Q: A lone tryptophan sits on a helix at this site, on an archaeal transcription regulator TrmB N-terminal domain-containing protein. The binder is a nanobody, numbered sequentially rather than by an antibody scheme.

Target: MDFLDLEDKEDLEIIFEVFDLNSLQREIFRELEENKLTVQEIADRVDRNRSTAQRALQEMIDKDILMREGKTDKTVYYIYTTLPVSELKEVTLEAIDSWHREVKNKLD

Starting binder: QLQLVESGGGLVQAGGSLRLSCTASGSALRMGWFRQGPGKEREFVAVIWVPTGIKYYVDSVKGRFTISRDNAKNTLYLQMNSLKSEDTAVYYCAANERLWSKYPYWGKGTRVTVSS

Backbone model:
């Protein structure tokens, strides 16, 4: 990641850099921007097996960029969603500020 | 170690309201409410970023639940209105003090039962 070089980066690319998303996770995010999907639907859209998609999704959930909600229709299944980009911009700025504070405390 | 203690759970009729509280022993970067319903894994409900107050919610609770924090008391709240039977769960307070890590600190949970 070269977070010090913002030339030619779009807003969403900056967000992805700060959240340290890999290429698969970026593709997953874009599929979820307009859709609420199950893990199998995500796996199909990004052309990966279920277990690979599930691992990528779990990492994104750990970073609070995705959410999942359990639904019950005969069996339990999960629907995945993203935060809106407008909210992610604010979270991204907070993440940078928090990192700056952490670095300052370490270097003091 | 950050200690989290929840309270405020109970039995309530559908359409009713409850307010959950979580007192933290120290500061956090993110605090949130998670829940585990019957036969489900623990799932996200709402989170607040402590320094800025940025909040977000899972879709099923938007407009009904409100997360908030009293900085002076170091206490996180979840106001739950228009409760539905599907909201029945053990609710957990969780906190994180570092970027991009899992939530390492969890309370013991407080039970919410919504009857019809």
């Amino acid at each position: 990641m070269d977070f010090l070089d913002l030339e030619d980066k779009e807003d969403l690319e900056i967000i992805f850099e700060v959240f340290d998303l890999n290429s698969l996770q970026r593709e997953i995010f874009r599929e979820l921007e307009e859709n609420k999907l199950t893990v199998q639907e995500i796996a199909d859209r990004v052309d990966r097996n279920r277990s690979t998609a599930q691992r990528a999704l779990q990492e994104m959930i750990d970073k609070d960029i995705l959410m999942r909600e359990g639904k019950t229709d005969k069996t339990v299944y999960y629907i995945y969603t993203t935060l809106p980009v407008s909210e992610l911009k604010e979270v991204t700025l907070e993440a940078i500020d928090s990192w700056h504070r952490e670095v300052k405390n370490k270097l003091d | 170690q950050l200690q989290l203690v929840e309270s405020g759970g109970g039995l309530v009729q559908a359409g009713g309201s409850l307010r959950l509280s979580c007192t933290a022993s120290g500061s956090a970067l993110r605090m949130g409410w998670f829940r585990q319903g019957p036969g489900k894994e623990r799932e996200f409900v709402a989170v607040i970023w402590v320094p800025t107050g940025i909040k977000y919610y899972v879709d099923s609770v938007k407009g009904r639940f409100t997360i908030s924090r009293d900085n002076a008391k170091n206490t996180l709240y979840l106001q739950m209105n228009s409760l539905k039977s599907e909201d029945t769960a053990v609710y957990y307070c969780a906190a994180n003090e570092r970027l991009w890590s899992k939530y390492p600190y969890w309370g013991k949970g407080t039970r919410v039962t919504v009857s019809s």

How is each replacement judged?

A: Against the template, meaning the best design so far. Structures and outcomes alike come from computational prediction, with no assay behind them.

Q: Binder Y103 hydrogen-bonds to target D64. With Y103→H, does the binder hold on any differently?

A: Yes, its predicted hold weakens. No reliable pose emerges, but the shorter histidine may fail to reach that aspartate.

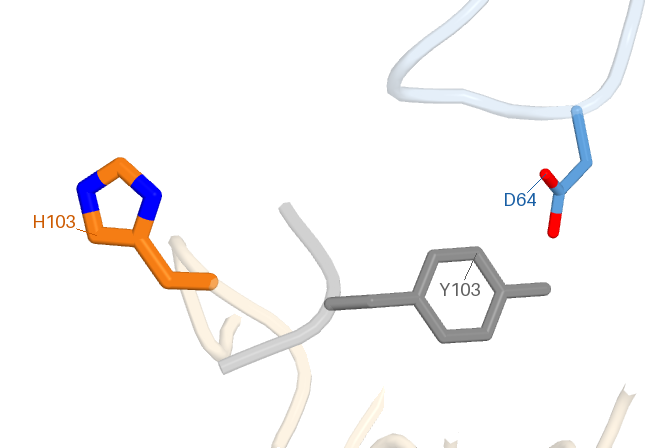
Y103→H beside target D64, with the old side chain gray, the new one orange and target residues blue. Dashes in these pictures mark polar contacts in a single prediction; the text follows the consensus of the predictions, so the two can differ.

Q: Binder T52 grazes target E94, and binder L99 rests against target A95. What is the verdict on T52→Y with L99→N?

A: Unfavourable; predicted binding drops, and the placement is uncertain. Polar asparagine may suit the alanine surface poorly, though either replacement could be responsible.

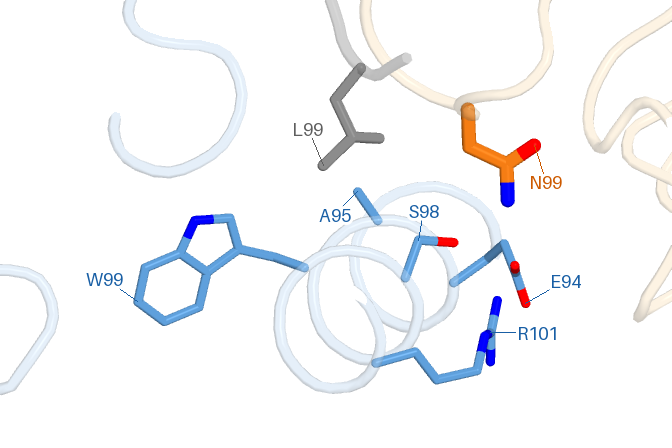
L99→N near target A95, S98 and W99.

Q: Does L99→P alone, at that same contact with target A95, make a stronger binder?

A: Yes, it is predicted stronger and becomes the template. Proline keeps the contact, while binder W100 loses target K63. Proline's ring restricts the backbone, which may steady the loop.

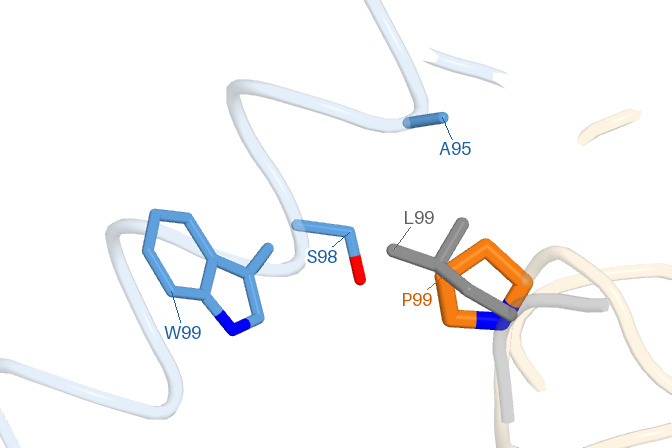
L99→P near target A95, S98 and W99.

Q: Binder Y103 now only brushes target D64. Is binding lower or higher after Y103→H here?

A: Lower, in the prediction, with no dependable pose. So faint a contact hardly explains the loss.

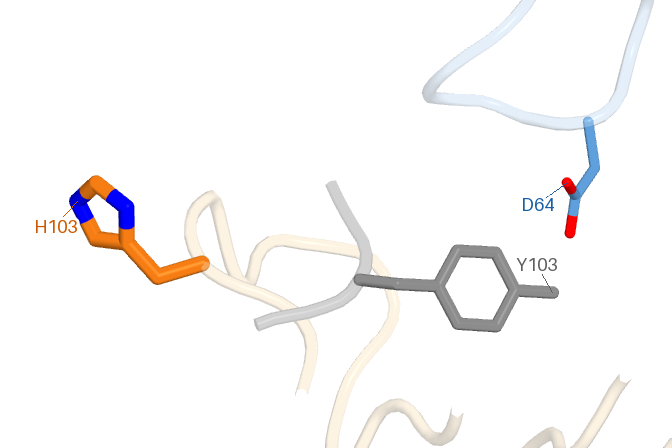
Y103→H next to target D64.

Q: Binder L29 touches target S98, and binder W100 nestles among target V18, F19, A95 and W99. Do L29→F and W100→L change the hold?

A: Yes, the modelled hold weakens, and the pose is unresolved. Leucine may underfill that hydrophobic patch, but this trial cannot separate the replacements.

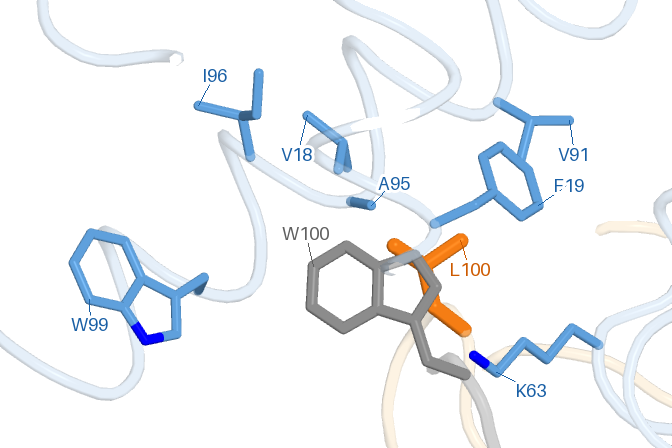
W100→L among target V18, F19, A95 and W99.

Q: Beside binder W100 and its patch, binder K102 meets target D62. How do you rate W100→K with K102→N?

A: Very unfavourable; computed binding falls sharply, leaving no trustworthy pose. Burying lysine's charge among nonpolar groups is probably costly, and the asparagine may contribute.

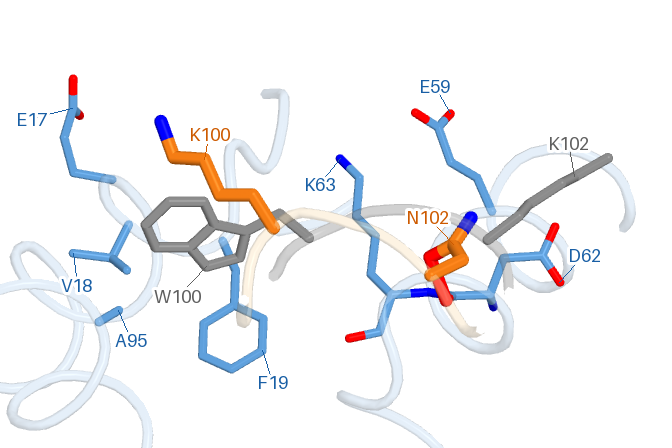
W100→K and K102→N near target V18, F19 and D62.

Q: Binder L29 lies against target S98, and binder T52 skims target E94. Is the variant with L29→K and T52→S stronger?

A: No, it is predicted far weaker and cannot be placed reliably. Lysine may pack poorly on this helix, though its effect is not isolated.

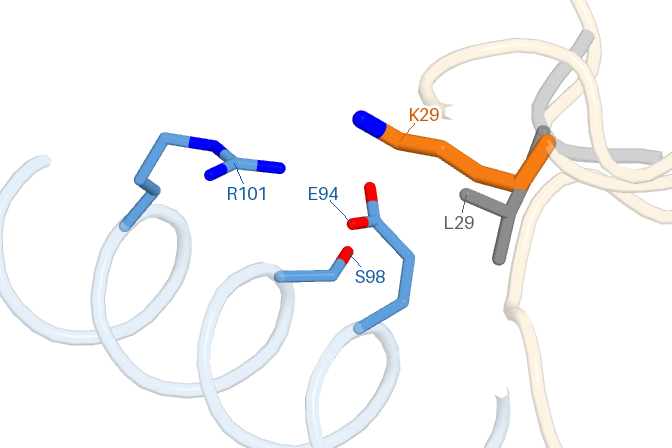
L29→K near target E94, S98 and R101.

Q: Binder S101 and Y103 lightly touch target D62 and D64, respectively. Does binding rise or fall with S101→R and Y103→S?

A: It is expected to fall, despite a positive charge added near acidic residues. Without a settled pose, the cause stays open.

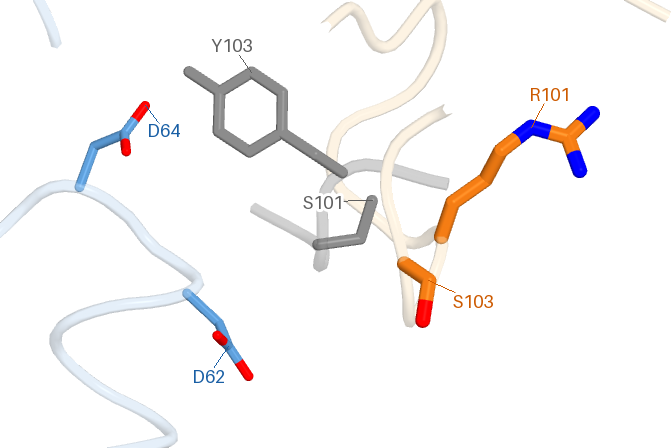
S101→R and Y103→S beside target D62 and D64.

Q: Does Y103→L, at that glancing contact with target D64, alter the grip?

A: Yes, the predicted grip is far weaker, with no clear placement. Since histidine also fares poorly, tyrosine may be supporting the loop's shape.

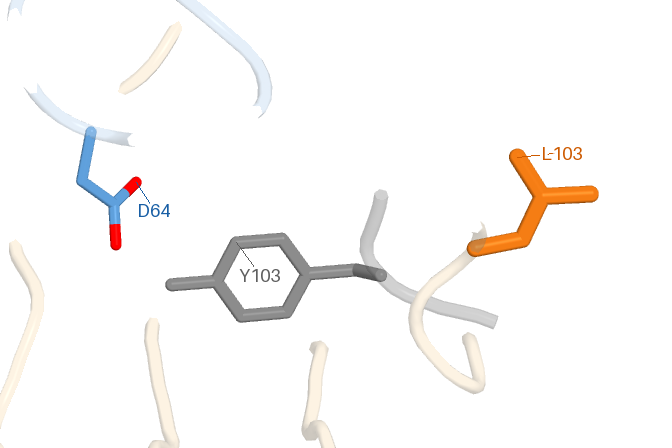
Y103→L beside target D64.

Q: Binder W49 lies across target V91, E94 and A95. What is your verdict on W49→N?

A: Strongly unfavourable for predicted binding, and the pose is uncertain. A small polar amide probably cannot cover the helix as tryptophan does.

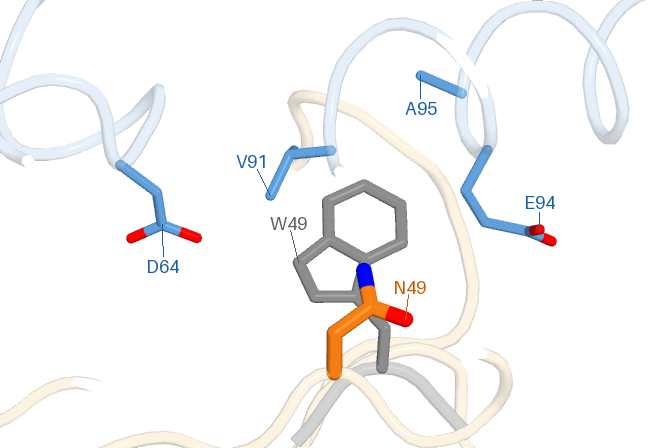
W49→N near target V91, E94 and A95.

Q: Does W49→K, facing those same residues, give a stronger binder?

A: No, a far weaker one by prediction, again without a credible pose. Both losses suggest a need for a broad, largely nonpolar side chain.

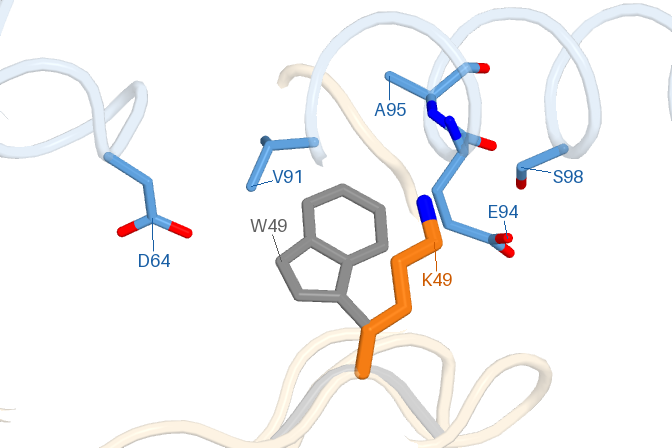
W49→K near target V91, E94 and A95.

Q: Binder P51 presses against target E94. Is binding lower or higher after P51→G?

A: Much higher, as modelled, and this becomes the template. The binder backbone at G51 and T52 hydrogen-bonds to target E94, and binder W49 gains target L83, although binder E41 loses its salt bridge to target R68. Removing proline frees a backbone NH and may let the loop settle closer.

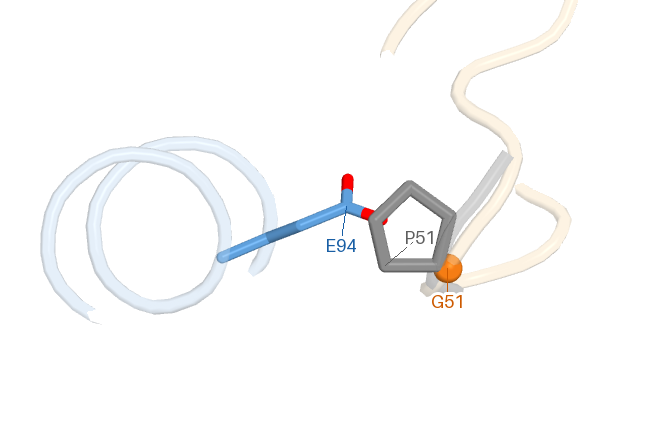
P51→G beside target E94.

Q: Besides that backbone bond, binder T52 now leans on target E90 and E94. Does T52→S change the hold?

A: Not really; the predicted hold is similar, so the template keeps threonine. Serine retains the backbone bond and adds another hydrogen bond to target E94, perhaps offsetting lost packing.

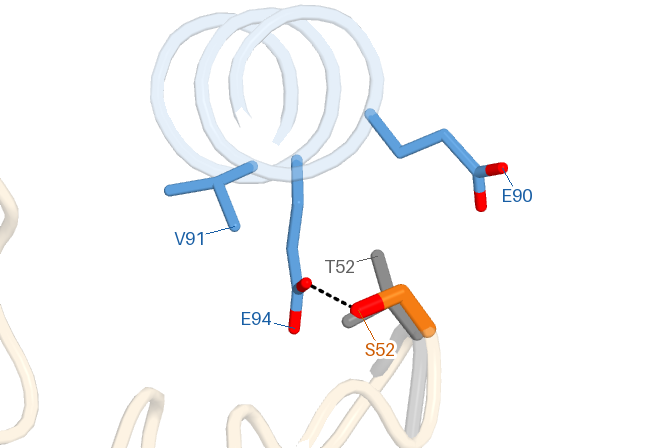
T52→S near target E90, V91 and E94.

Q: Binder W100 now contacts target V18, F19, A95, I96 and W99. How do you judge W100→L alone?

A: Very unfavourable; computed binding drops steeply. Leucine keeps target V18, F19 and A95 but misses I96 and W99, suggesting that size matters along with hydrophobicity.

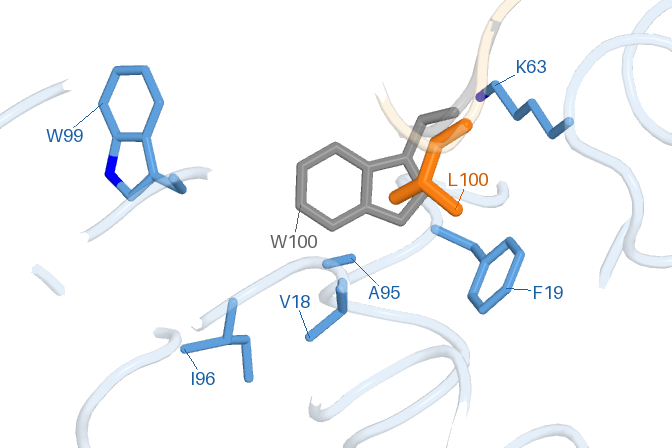
W100→L among target V18, F19, I96 and W99.

Q: Binder V50 scarcely reaches target E94. Is the V50→N variant stronger?

A: No, it is predicted much weaker. Asparagine makes equally little contact, but binder W49 loses target L83 and binder Y56 loses target T81, amid other shifts. Valine may help position its neighbours.

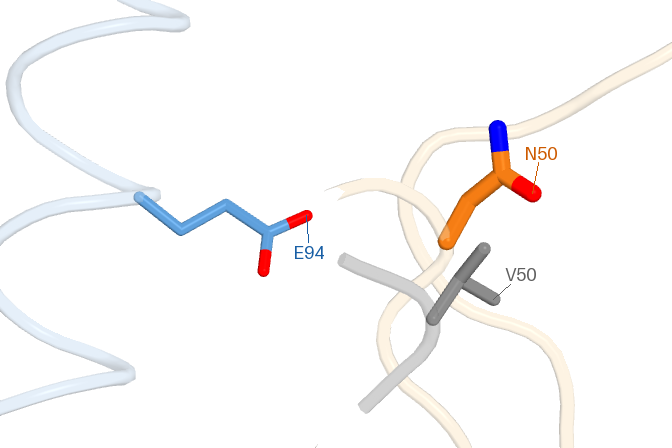
V50→N beside target E94.

Q: Binder R30 sits against target D64 and forms a salt bridge with it. Does R30→K lower or raise binding?

A: Neither; predicted binding is essentially unchanged, and the template keeps arginine. Lysine preserves the bridge, so the positive charge may be what counts.

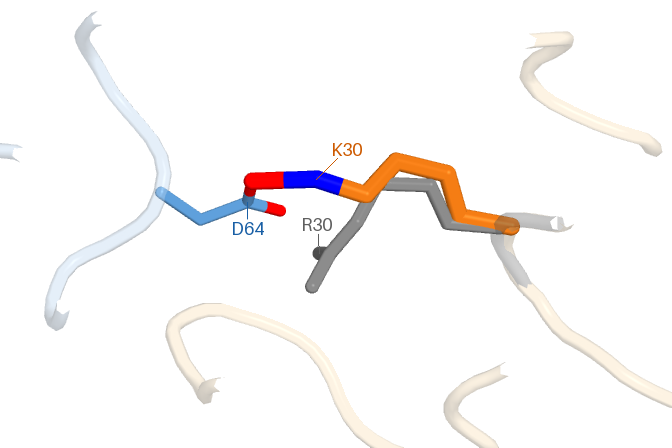
R30→K beside target D64.

Q: Binder I54 fits against target L83, E87 and E90. Does the binder hold differently with I54→Y?

A: Yes, its modelled hold is far weaker. Tyrosine hydrogen-bonds to target E87 and touches E90 and V91, but both it and binder W49 lose target L83. Its bulk may disrupt the nonpolar packing.

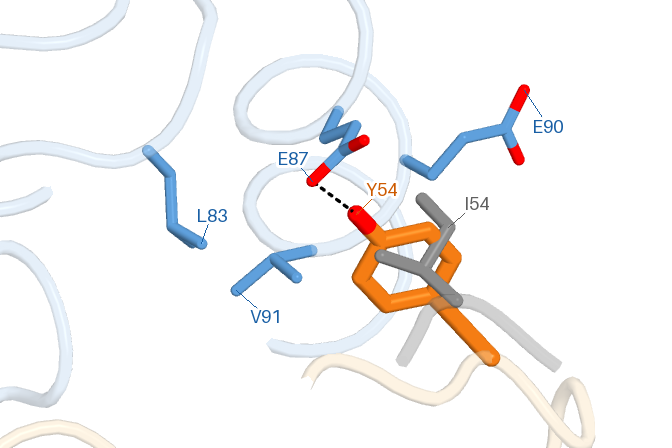
I54→Y among target L83, E87, E90 and V91.

Q: Binder L29 touches target E94 and S98, and binder G51 has its backbone bond to target E94. What is the verdict on L29→Y with G51→E?

A: Favourable; predicted binding rises, and both enter the template. Tyrosine covers target A95 and S98, while glutamate rests against target E94 despite their like charges, and the backbone bonds there disappear. Tyrosine's packing may outweigh those costs, but neither replacement is tested alone.

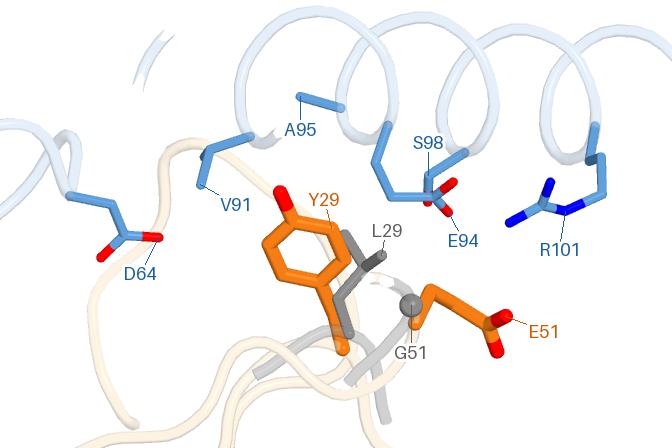
L29→Y and G51→E near target E94, A95 and S98.

Q: With binder Y29 on target A95 and S98, does Y29→W make a stronger binder?

A: No, it is expected to be weaker. Tryptophan shifts onto target V91, E94 and A95, and binder W100 loses target W99. The larger ring may disturb the neighbouring loop.

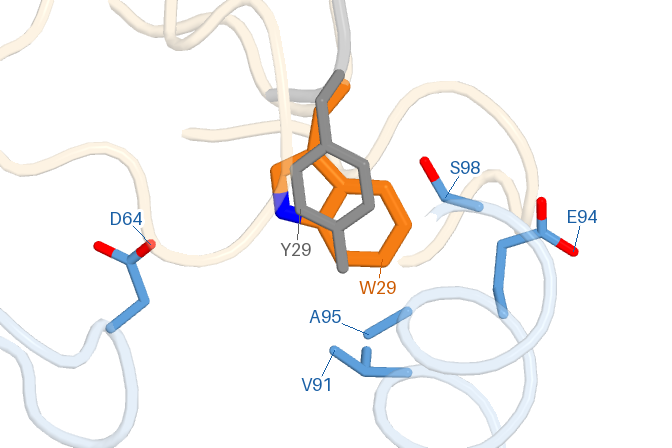
Y29→W near target V91, E94, A95 and S98.

Q: Which design is best overall?

A: The one carrying L29→Y, P51→E (by way of glycine) and L99→P. It is predicted to bind far better than the start, with a confidently modelled interface.

Final binder: QLQLVESGGGLVQAGGSLRLSCTASGSAYRMGWFRQGPGKEREFVAVIWVETGIKYYVDSVKGRFTISRDNAKNTLYLQMNSLKSEDTAVYYCAANERPWSKYPYWGKGTRVTVSS

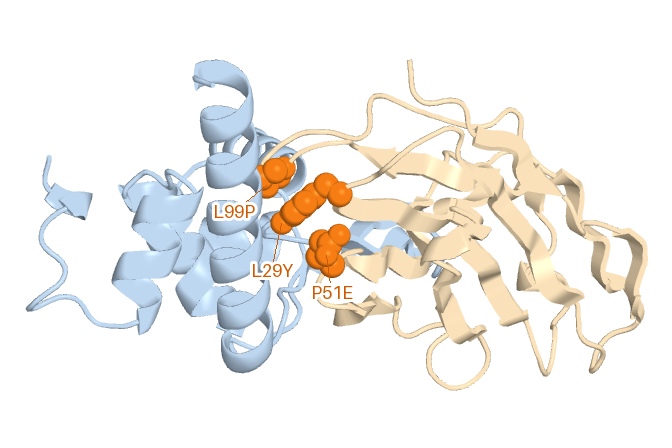
The final complex, with the target pale blue, the binder pale orange and side chains that differ from the start as orange spheres.

Q: What does this target want from a binder?

A: The predictions favour tryptophans on its hydrophobic patches: binder W49 against target L83 and V91, and binder W100 among target V18, F19, A95 and W99. They also favour binder P99, V50, I54 and Y103, some perhaps for shaping loops. Either arginine or lysine at binder position 30 pairs with target D64, and threonine or serine serves at 52. At binder position 51, glycine does far better than proline, and glutamate there together with Y29 does better still.

On the binder, the predictions argue against shrinking or charging either tryptophan, replacing Y103 with histidine or leucine, or putting asparagine at 50, tyrosine at 54 or tryptophan at 29. They also suggest that an extra hydrogen bond is a poor trade for established hydrophobic packing.